# Minibinder design against an immunity protein 30 domain-containing protein

The target was an immunity protein 30 domain-containing protein from Sorangium cellulosum, possibly a single domain of it.

Target sequence: MLTQTDSIVELVRSALSRPSDRALAVDVFRCLSEEDQKKLFPDLLALSCYAHGLSGEAIQLLMLLPRDWVTQNIEAHAENILRDATYEEYRMLIQVYAQLSPALARKLAERAVQSNDDDIKEAGEDYLAQGAGGVVGTS

Starting binder sequence: MDLEGLSDEEIAQLIDEVIRLTETATTAEEVQETFRKARDLERFYESIKGSRRRQRLRPFFRRLRRADPPFYLRNWRYLPY

Here is the predicted structure of the unmutated complex.
């Protein structure tokens, strides 16, 4: 008996990156075991970082995973993205974190504020100004 | 579109227009056009990175950048890949 060389996880990952295959990829993802769905978490997280048609679907699929597991695992996987992140990754990931918990989003926004990149700093500042409530120098 | 040929005031007016479109667009065509305009503006903004013009335009682009993610998250199904 010959085993196929491709894993279903690798097929789904590849299909998520192609618009023509996205509907199929979503359908197959929903049928995967939780273990296999978790293997796709890093790929879904990377896809969620851009304002394009695929990131909305990636975010929806991320939120299908158990919330406690996502909350416990998102920071470790996001580090691979954040190491070389631009403004775009930070602004989108802050939104993803905010759907999980305000504490996660605040932590990421505070990291953004410490960046050497002014655009990344602004993404963090904008989030913190909405939720932090700290008022200094009210004119 | 040639945004480098516009004055700072004209760029700011275009940003205000795009922000309003993010609030009013309802059809796929309207959403796609709004996203294209926002993306063109972002590309222009990146092209002036490090310049004094970027610093002058920063407050206007900050408002655009605040509007863009919610617009995308509401409407991504209408957007091409």
């Amino acid at each position: 008996m010959l085993t196929q060389t491709d894993s279903i996880v690798e097929l789904v990952r590849s299909a998520l990156s192609r618009p023509s295959d996205r509907a199929l990829a979503v359908d197959v993802f929903r049928c995967l075991s939780e273990e296999d769905q978790k293997k796709l978490f890093p790929d879904l997280l990377a896809l969620s970082c851009y304002a394009h048609g695929l990131s909305g679907e990636a975010i929806q699929l991320l939120m299908l995973l158990p919330r406690d597991w996502v909350t416990q695992n998102i920071e470790a996987h996001a580090e691979n993205i954040l190491r070389d992140a631009t403004y775009e990754e930070y602004r989108m990931l802050i939104q993803v974190y905010a759907q999980l918990s305000p504490a996660l989003a605040r932590k990421l926004a505070e990291r953004a504020v410490q960046s050497n990149d002014d655009d990344i700093k602004e993404a963090g500042e904008d989030y913190l100004a909405q939720g932090a409530g700290g008022v200094v120098g009210t004119s | 579109m040639d945004l480098e040929g516009l004055s700072d005031e004209e760029i700011a007016q275009l940003i205000d227009e795009v922000i309003r479109l993010t609030e009013t667009a309802t059809t796929a065509e309207e959403v796609q056009e709004t996203f294209r305009k926002a993306r063109d503006l972002e590309r222009f903004y990146e092209s002036i990175k490090g310049s004094r013009r970027r610093q002058r335009l920063r407050p206007f682009f900050r408002r655009l950048r605040r509007a863009d993610p919610p617009f995308y998250l509401r409407n991504w199904r209408y957007l091409p890949y």

Every structure and binding outcome here was computed, and none was measured.

## Trial 1

The starting binder was changed from R to T at position 62 and R to H at position 65, and computed binding went down sharply. Binder R62 had formed salt bridges with target E125 and D126, and binder R65 with target D119. The variant could not be placed reliably, plausibly because the shorter, largely neutral side chains could not pair with this acidic patch.

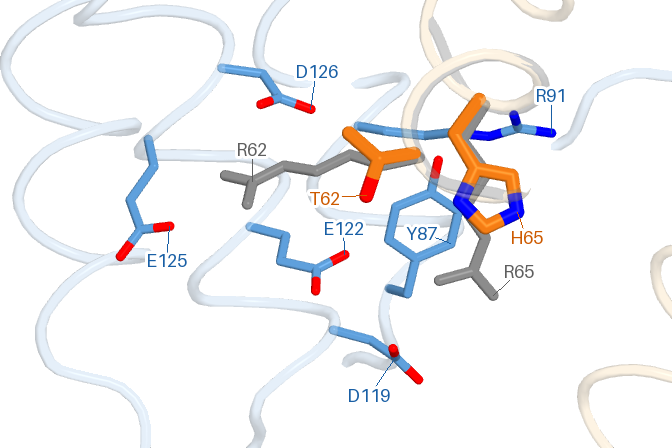
R to T at position 62 and R to H at position 65, overlaid on the earlier pose, with old side chains gray, new ones orange and target residues including D119, E125 and D126 blue. These views use one predicted model apiece and draw its polar contacts as dashes; the text counts only contacts that most of the models share.

## Trial 2

With R to Y at position 65 and R to K at position 66, predicted binding was greatly reduced. The binder's arginines had paired with target D119 and D126, respectively, and no dependable complex emerged without them. Tyrosine removed a charge, while lysine kept one with less reach, so either could have been responsible.

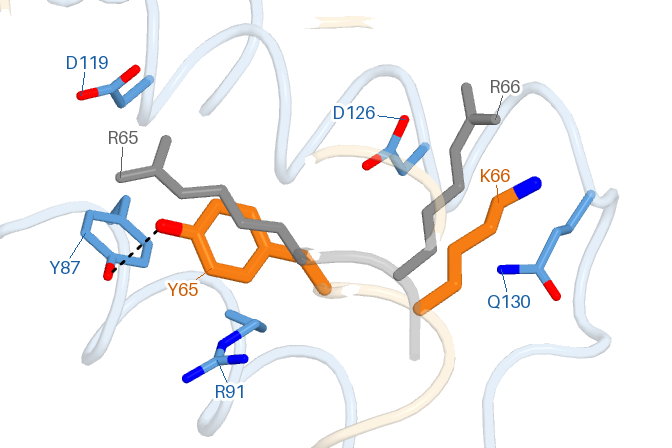
R to Y at position 65 and R to K at position 66, with target Y87, D119 and D126.

## Trial 3

A single change, Y to W at position 72, was predicted to be very damaging. Binder Y72 had nestled against target A51, H52, S55 and M92, hydrogen bonding to S55 and the backbone of H52 and G56. The variant's placement was uncertain, and tryptophan, bulkier and without a hydroxyl, probably suited this niche poorly.

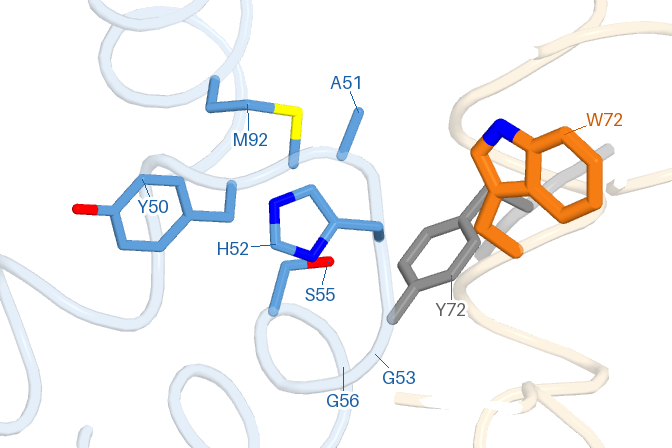
Y to W at position 72, with target A51, H52, S55, G56 and M92.

## Trial 4

This trial combined P to K at position 69, Y to A at position 72, R to F at position 77 and Y to V at position 81. Computed binding fell steeply, leaving no convincing complex. Binder Y72 lost its ring, as did Y81, which had rested on target P19, R22, G53 and L54. Binder K69 may also have been repelled by target R91, whereas binder R77 had only grazed target Q60. The effects could not be separated.

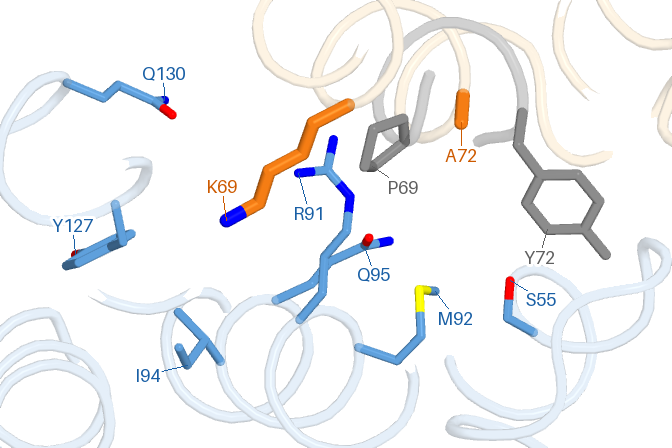
Y to A at position 72 and P to K at position 69, with target S55, R91, M92 and Q95.

## Trial 5

On its own, R to Q at position 62 strongly reduced predicted binding, so the starting design remained the running best. Binder R62 had lain against target E122 and D126 and paired with E125 and D126. Polar but neutral glutamine gave no reliable placement, suggesting that the charge mattered here.

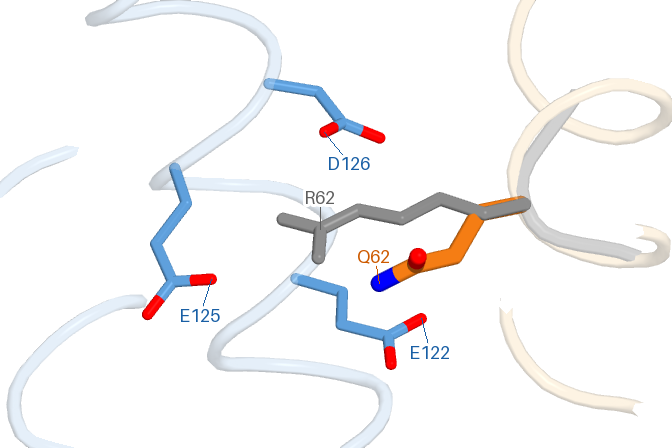
R to Q at position 62, overlaid on the earlier pose, with target E122, E125 and D126.

## Trial 6

Changing P to I at position 69 improved predicted binding, and the variant became the running best. Like proline, isoleucine sat against target R91 and Q95. The backbone of binder R65 gained a hydrogen bond to target R91, while binder Y72 lost its contacts with target H52 and its hydrogen bond to S55. The contacts alone did not explain the gain, but removing proline may have steadied the binder's third helix.

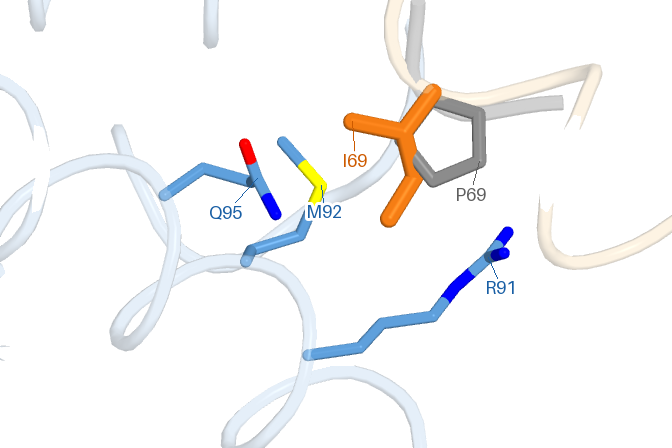
P to I at position 69, with target R91, M92 and Q95.

## Trial 7

Together, L to Q at position 79 and Y to S at position 81 were predicted to be severely damaging. In the binder's tail, L79 had touched target H52, and Y81 had covered target P19, R22, G53 and L54, hydrogen bonding to R22. The variant had no trustworthy position, perhaps because glutamine and serine offered too little nonpolar surface.

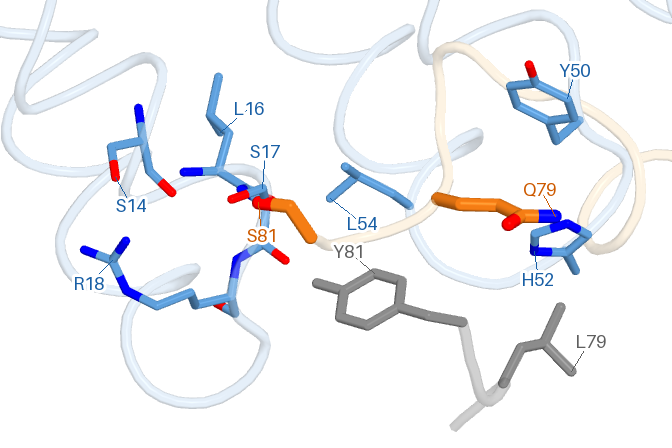
Y to S at position 81 and L to Q at position 79, overlaid on the earlier pose, with target R18, H52 and L54.

## Trial 8

The changes were R to K at position 39, E to Q at position 42, R to Q at position 54 and R to V at position 65. Computed binding went down. Binder K39 kept a salt bridge to target E88, which binder Q42 now touched, and binder V65 leaned on target Y87 and R91. However, positions 54 and 65 lost their bridges to target D119, and binder R62 lost those to target E125 and D126. The missing charge pairs probably outweighed the added contacts.

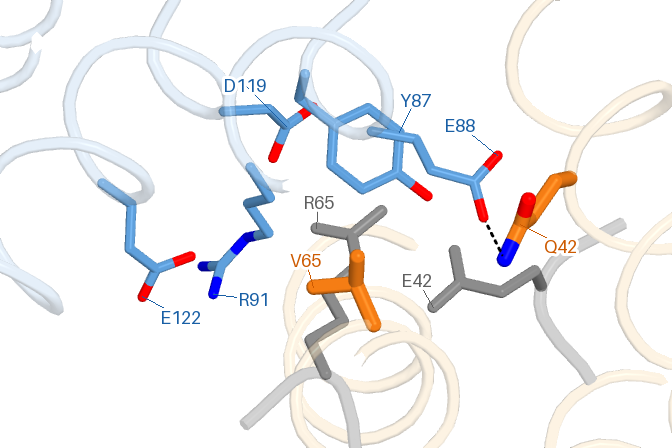
R to V at position 65 and E to Q at position 42, with target Y87, E88, R91 and D119.

## Trial 9

After E to D at position 42 and P to M at position 80, predicted binding was much reduced. Position 42 lost only a marginal contact with target Y87. Binder M80 reached target E57 but lacked proline's backbone hydrogen bond to target G53. Binder L79 also let go of target H52, and binder Y81 of target R22, suggesting that proline had held the tail in shape.

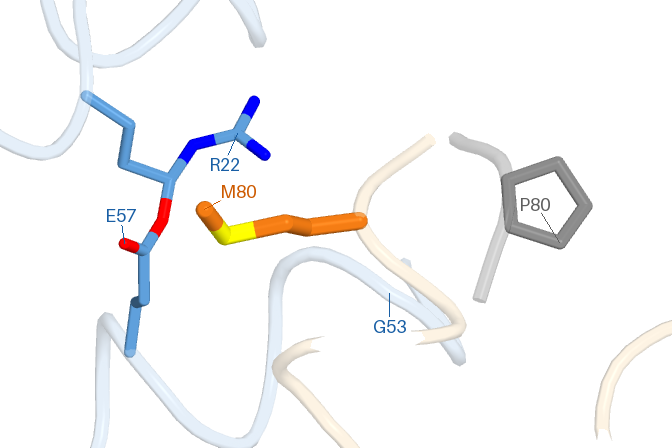
P to M at position 80, with the old binder overlaid on the new pose beside target R22, G53 and E57.

## Trial 10

This variant carried K to P at position 49, D to H at position 68, Y to L at position 72 and Y to F at position 81. The combination was predicted to be damaging. Salt bridges from binder K49 to target D117 and D119 disappeared, as did one from binder D68 to target R91. Binder L72 fitted against target A51, H52 and M92, but binder F81 kept only target P19 among its former partners, adding a backbone hydrogen bond to H52. Any of these losses could have contributed.

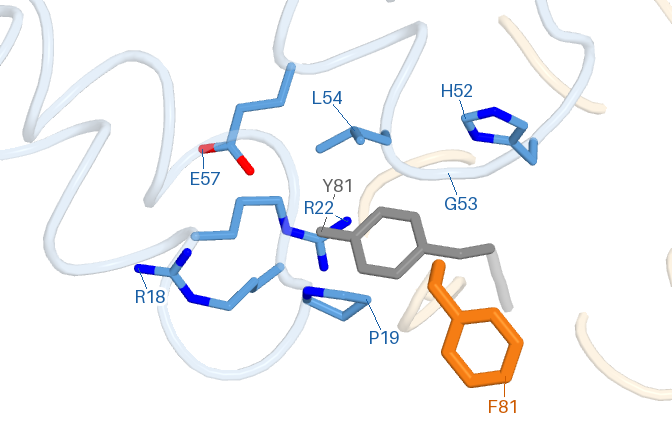
Y to F at position 81, with target P19, R22, H52, G53 and L54.

## Trial 11

The change R to F at position 66 sent computed binding far down. Binder R66 had formed a salt bridge with target D126, which phenylalanine could not supply. That loss may explain why this variant found no well-defined position.

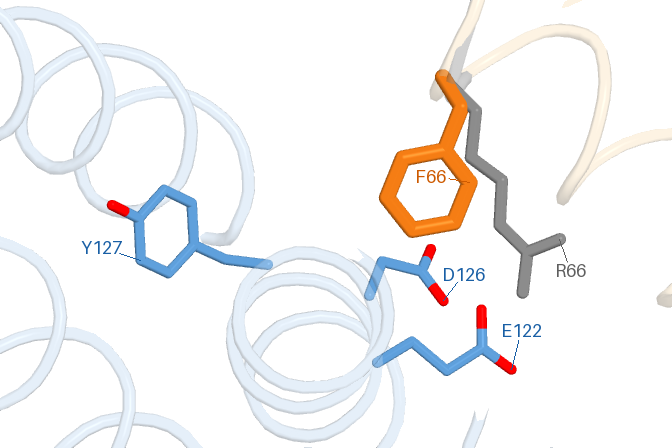
R to F at position 66, overlaid on the earlier pose, with target E122, D126 and Y127.

## Trial 12

A charge reversal, D to R at position 68, was predicted to be highly damaging. Binder D68 had paired with target R91. Arginine might have turned that attraction into repulsion, though the modelled complex was too uncertain to tell.

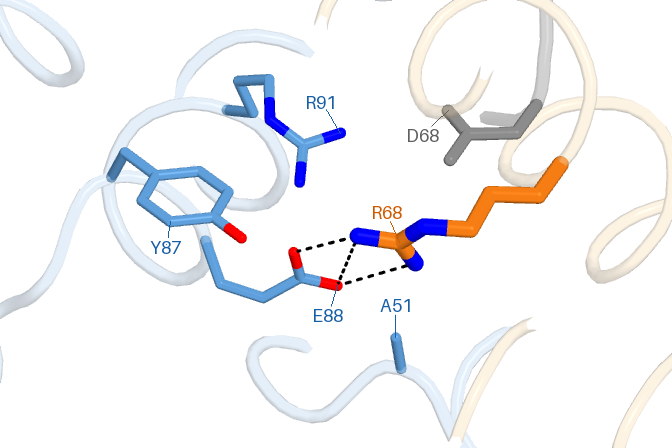
D to R at position 68, with target Y87, E88 and R91.

## Trial 13

Pairing R to F at position 58 with L to Y at position 73 reduced predicted binding drastically. Binder R58 had made a salt bridge to target E122, and binder L73 had touched target Q95. Either the lost charge or the larger side chain at position 73 could have cost the binder its reliable placement.

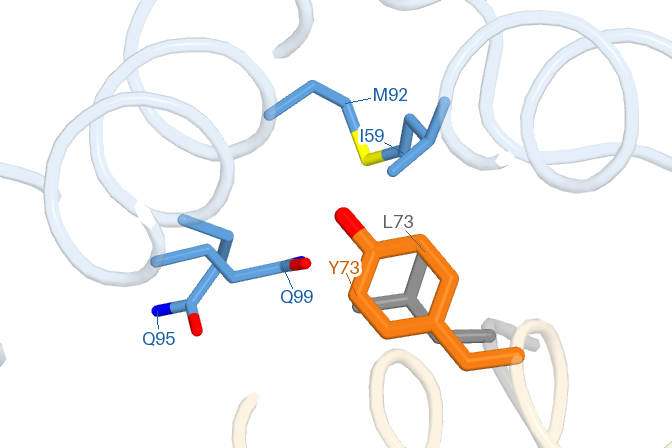
L to Y at position 73, with target I59, M92, Q95 and Q99.

## Trial 14

With R to I at position 66, computed binding dropped far below that of the running best, still the trial 6 design. Binder I66 stayed against target D126 but could not form the salt bridge. Nonpolar contact with a carboxylate was probably a poor substitute.

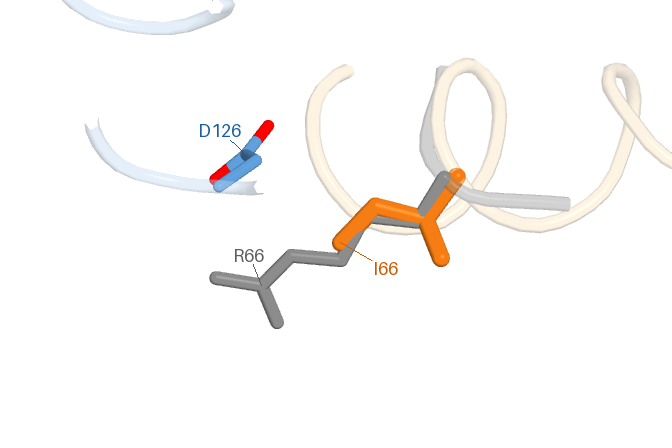
R to I at position 66, with target D126.

## Trial 15

The changes P to Q at position 70 and L to F at position 73 were predicted to be advantageous, and both entered the running best. Binder F73 kept leucine's contact with target Q95 and also reached the hydrophobic I59 and M92. Binder Y72 gained hydrogen bonds to target S55 and G56, and binder R58 a salt bridge to target D119. Binder Q70 merely brushed target Q130 and V136. Fuller packing, removal of another helical proline, or both may have helped.

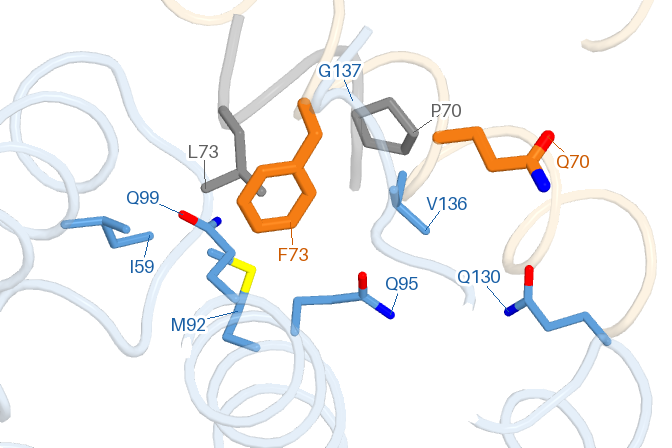
L to F at position 73 and P to Q at position 70, with target I59, M92, Q95, Q130 and V136.

## Trial 16

This trial combined E to S at position 33, D to E at position 40, R to F at position 66 and D to R at position 68. Computed binding went up, and all four joined the running best. Binder F66 met target Q130 in place of D126. Binder R68 replaced the bridge to target R91 with one to E88 and a hydrogen bond to Y87. Positions 33 and 40 made no lasting target contact.

The changes at positions 66 and 68 had each greatly reduced predicted binding alone. Their effect here presumably depended on each other, on their companions or on the changes from trial 15.

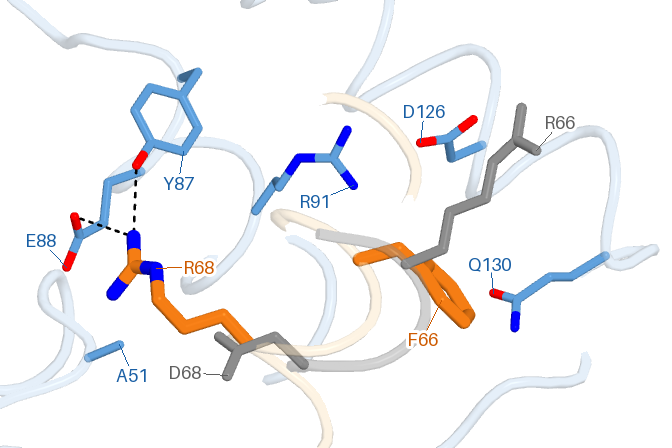
R to F at position 66 and D to R at position 68, with target Y87, E88, R91, D126 and Q130.

## Trial 17

The changes were E to R at position 42, R to M at position 62, R to K at position 65 and Q to F at position 70. Predicted binding was sharply reduced, with no credible complex. Binder E42 had hydrogen bonded to target Y87, binder R62 and R65 had bridged to the acidic patch, and binder Q70 had skimmed target Q95. Given trial 5, losing R62 was a likely contributor.

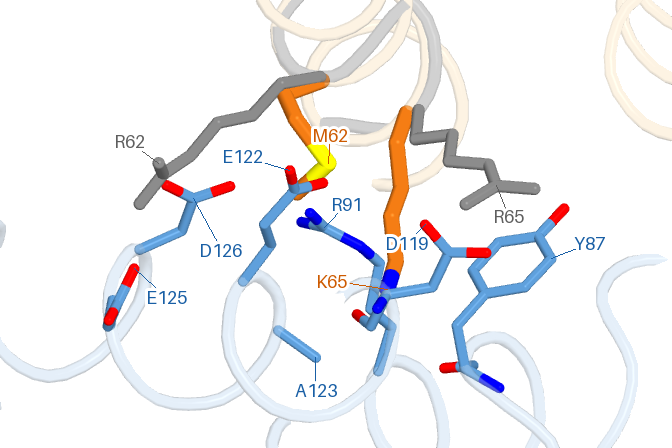
R to M at position 62 and R to K at position 65, overlaid on the earlier pose, with target D119, E122, E125 and D126.

## The overall best design

The trial 16 design finished best, with predicted binding far above the start. It carried S33, E40, F66, R68, I69, Q70 and F73.

Final sequence: MDLEGLSDEEIAQLIDEVIRLTETATTAEEVQSTFRKARELERFYESIKGSRRRQRLRPFFRRLRFARIQFYFRNWRYLPY

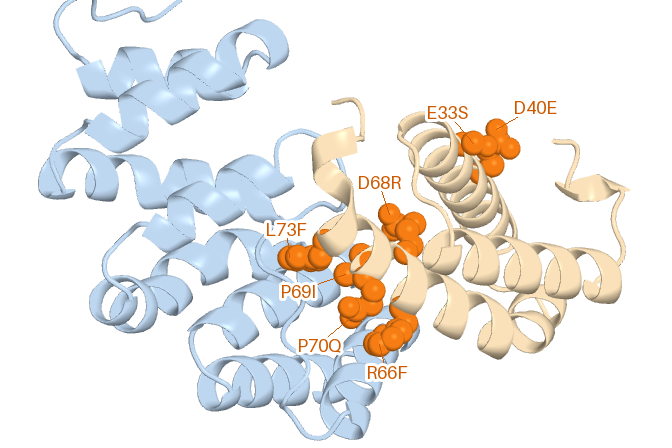
The final complex, with the target pale blue, the binder pale orange and side chains that differ from the start as orange spheres.

## What the predictions favored

The predictions favored arginines at binder positions 54, 58, 62 and 65, facing target D119, E122, E125 and D126, although only R62 was tested alone. Nearby, binder E42 and R68 hydrogen bonded to target Y87, and R68 paired with target E88.

Further along, they favored hydrophobic and aromatic side chains. Binder I69, Y72 and F73 gathered around target M92, with Y72 also hydrogen bonding to the target backbone. Binder W76, never varied, lay on target G56, E57 and Q60, and binder Y81 on target R22, G53 and L54.

The predictions argued against removing the four arginines, putting tryptophan at position 72 or disturbing the tail at positions 79 to 81. They also disfavored the isolated changes tried at positions 66 and 68, where phenylalanine and arginine were accepted only within a larger combination.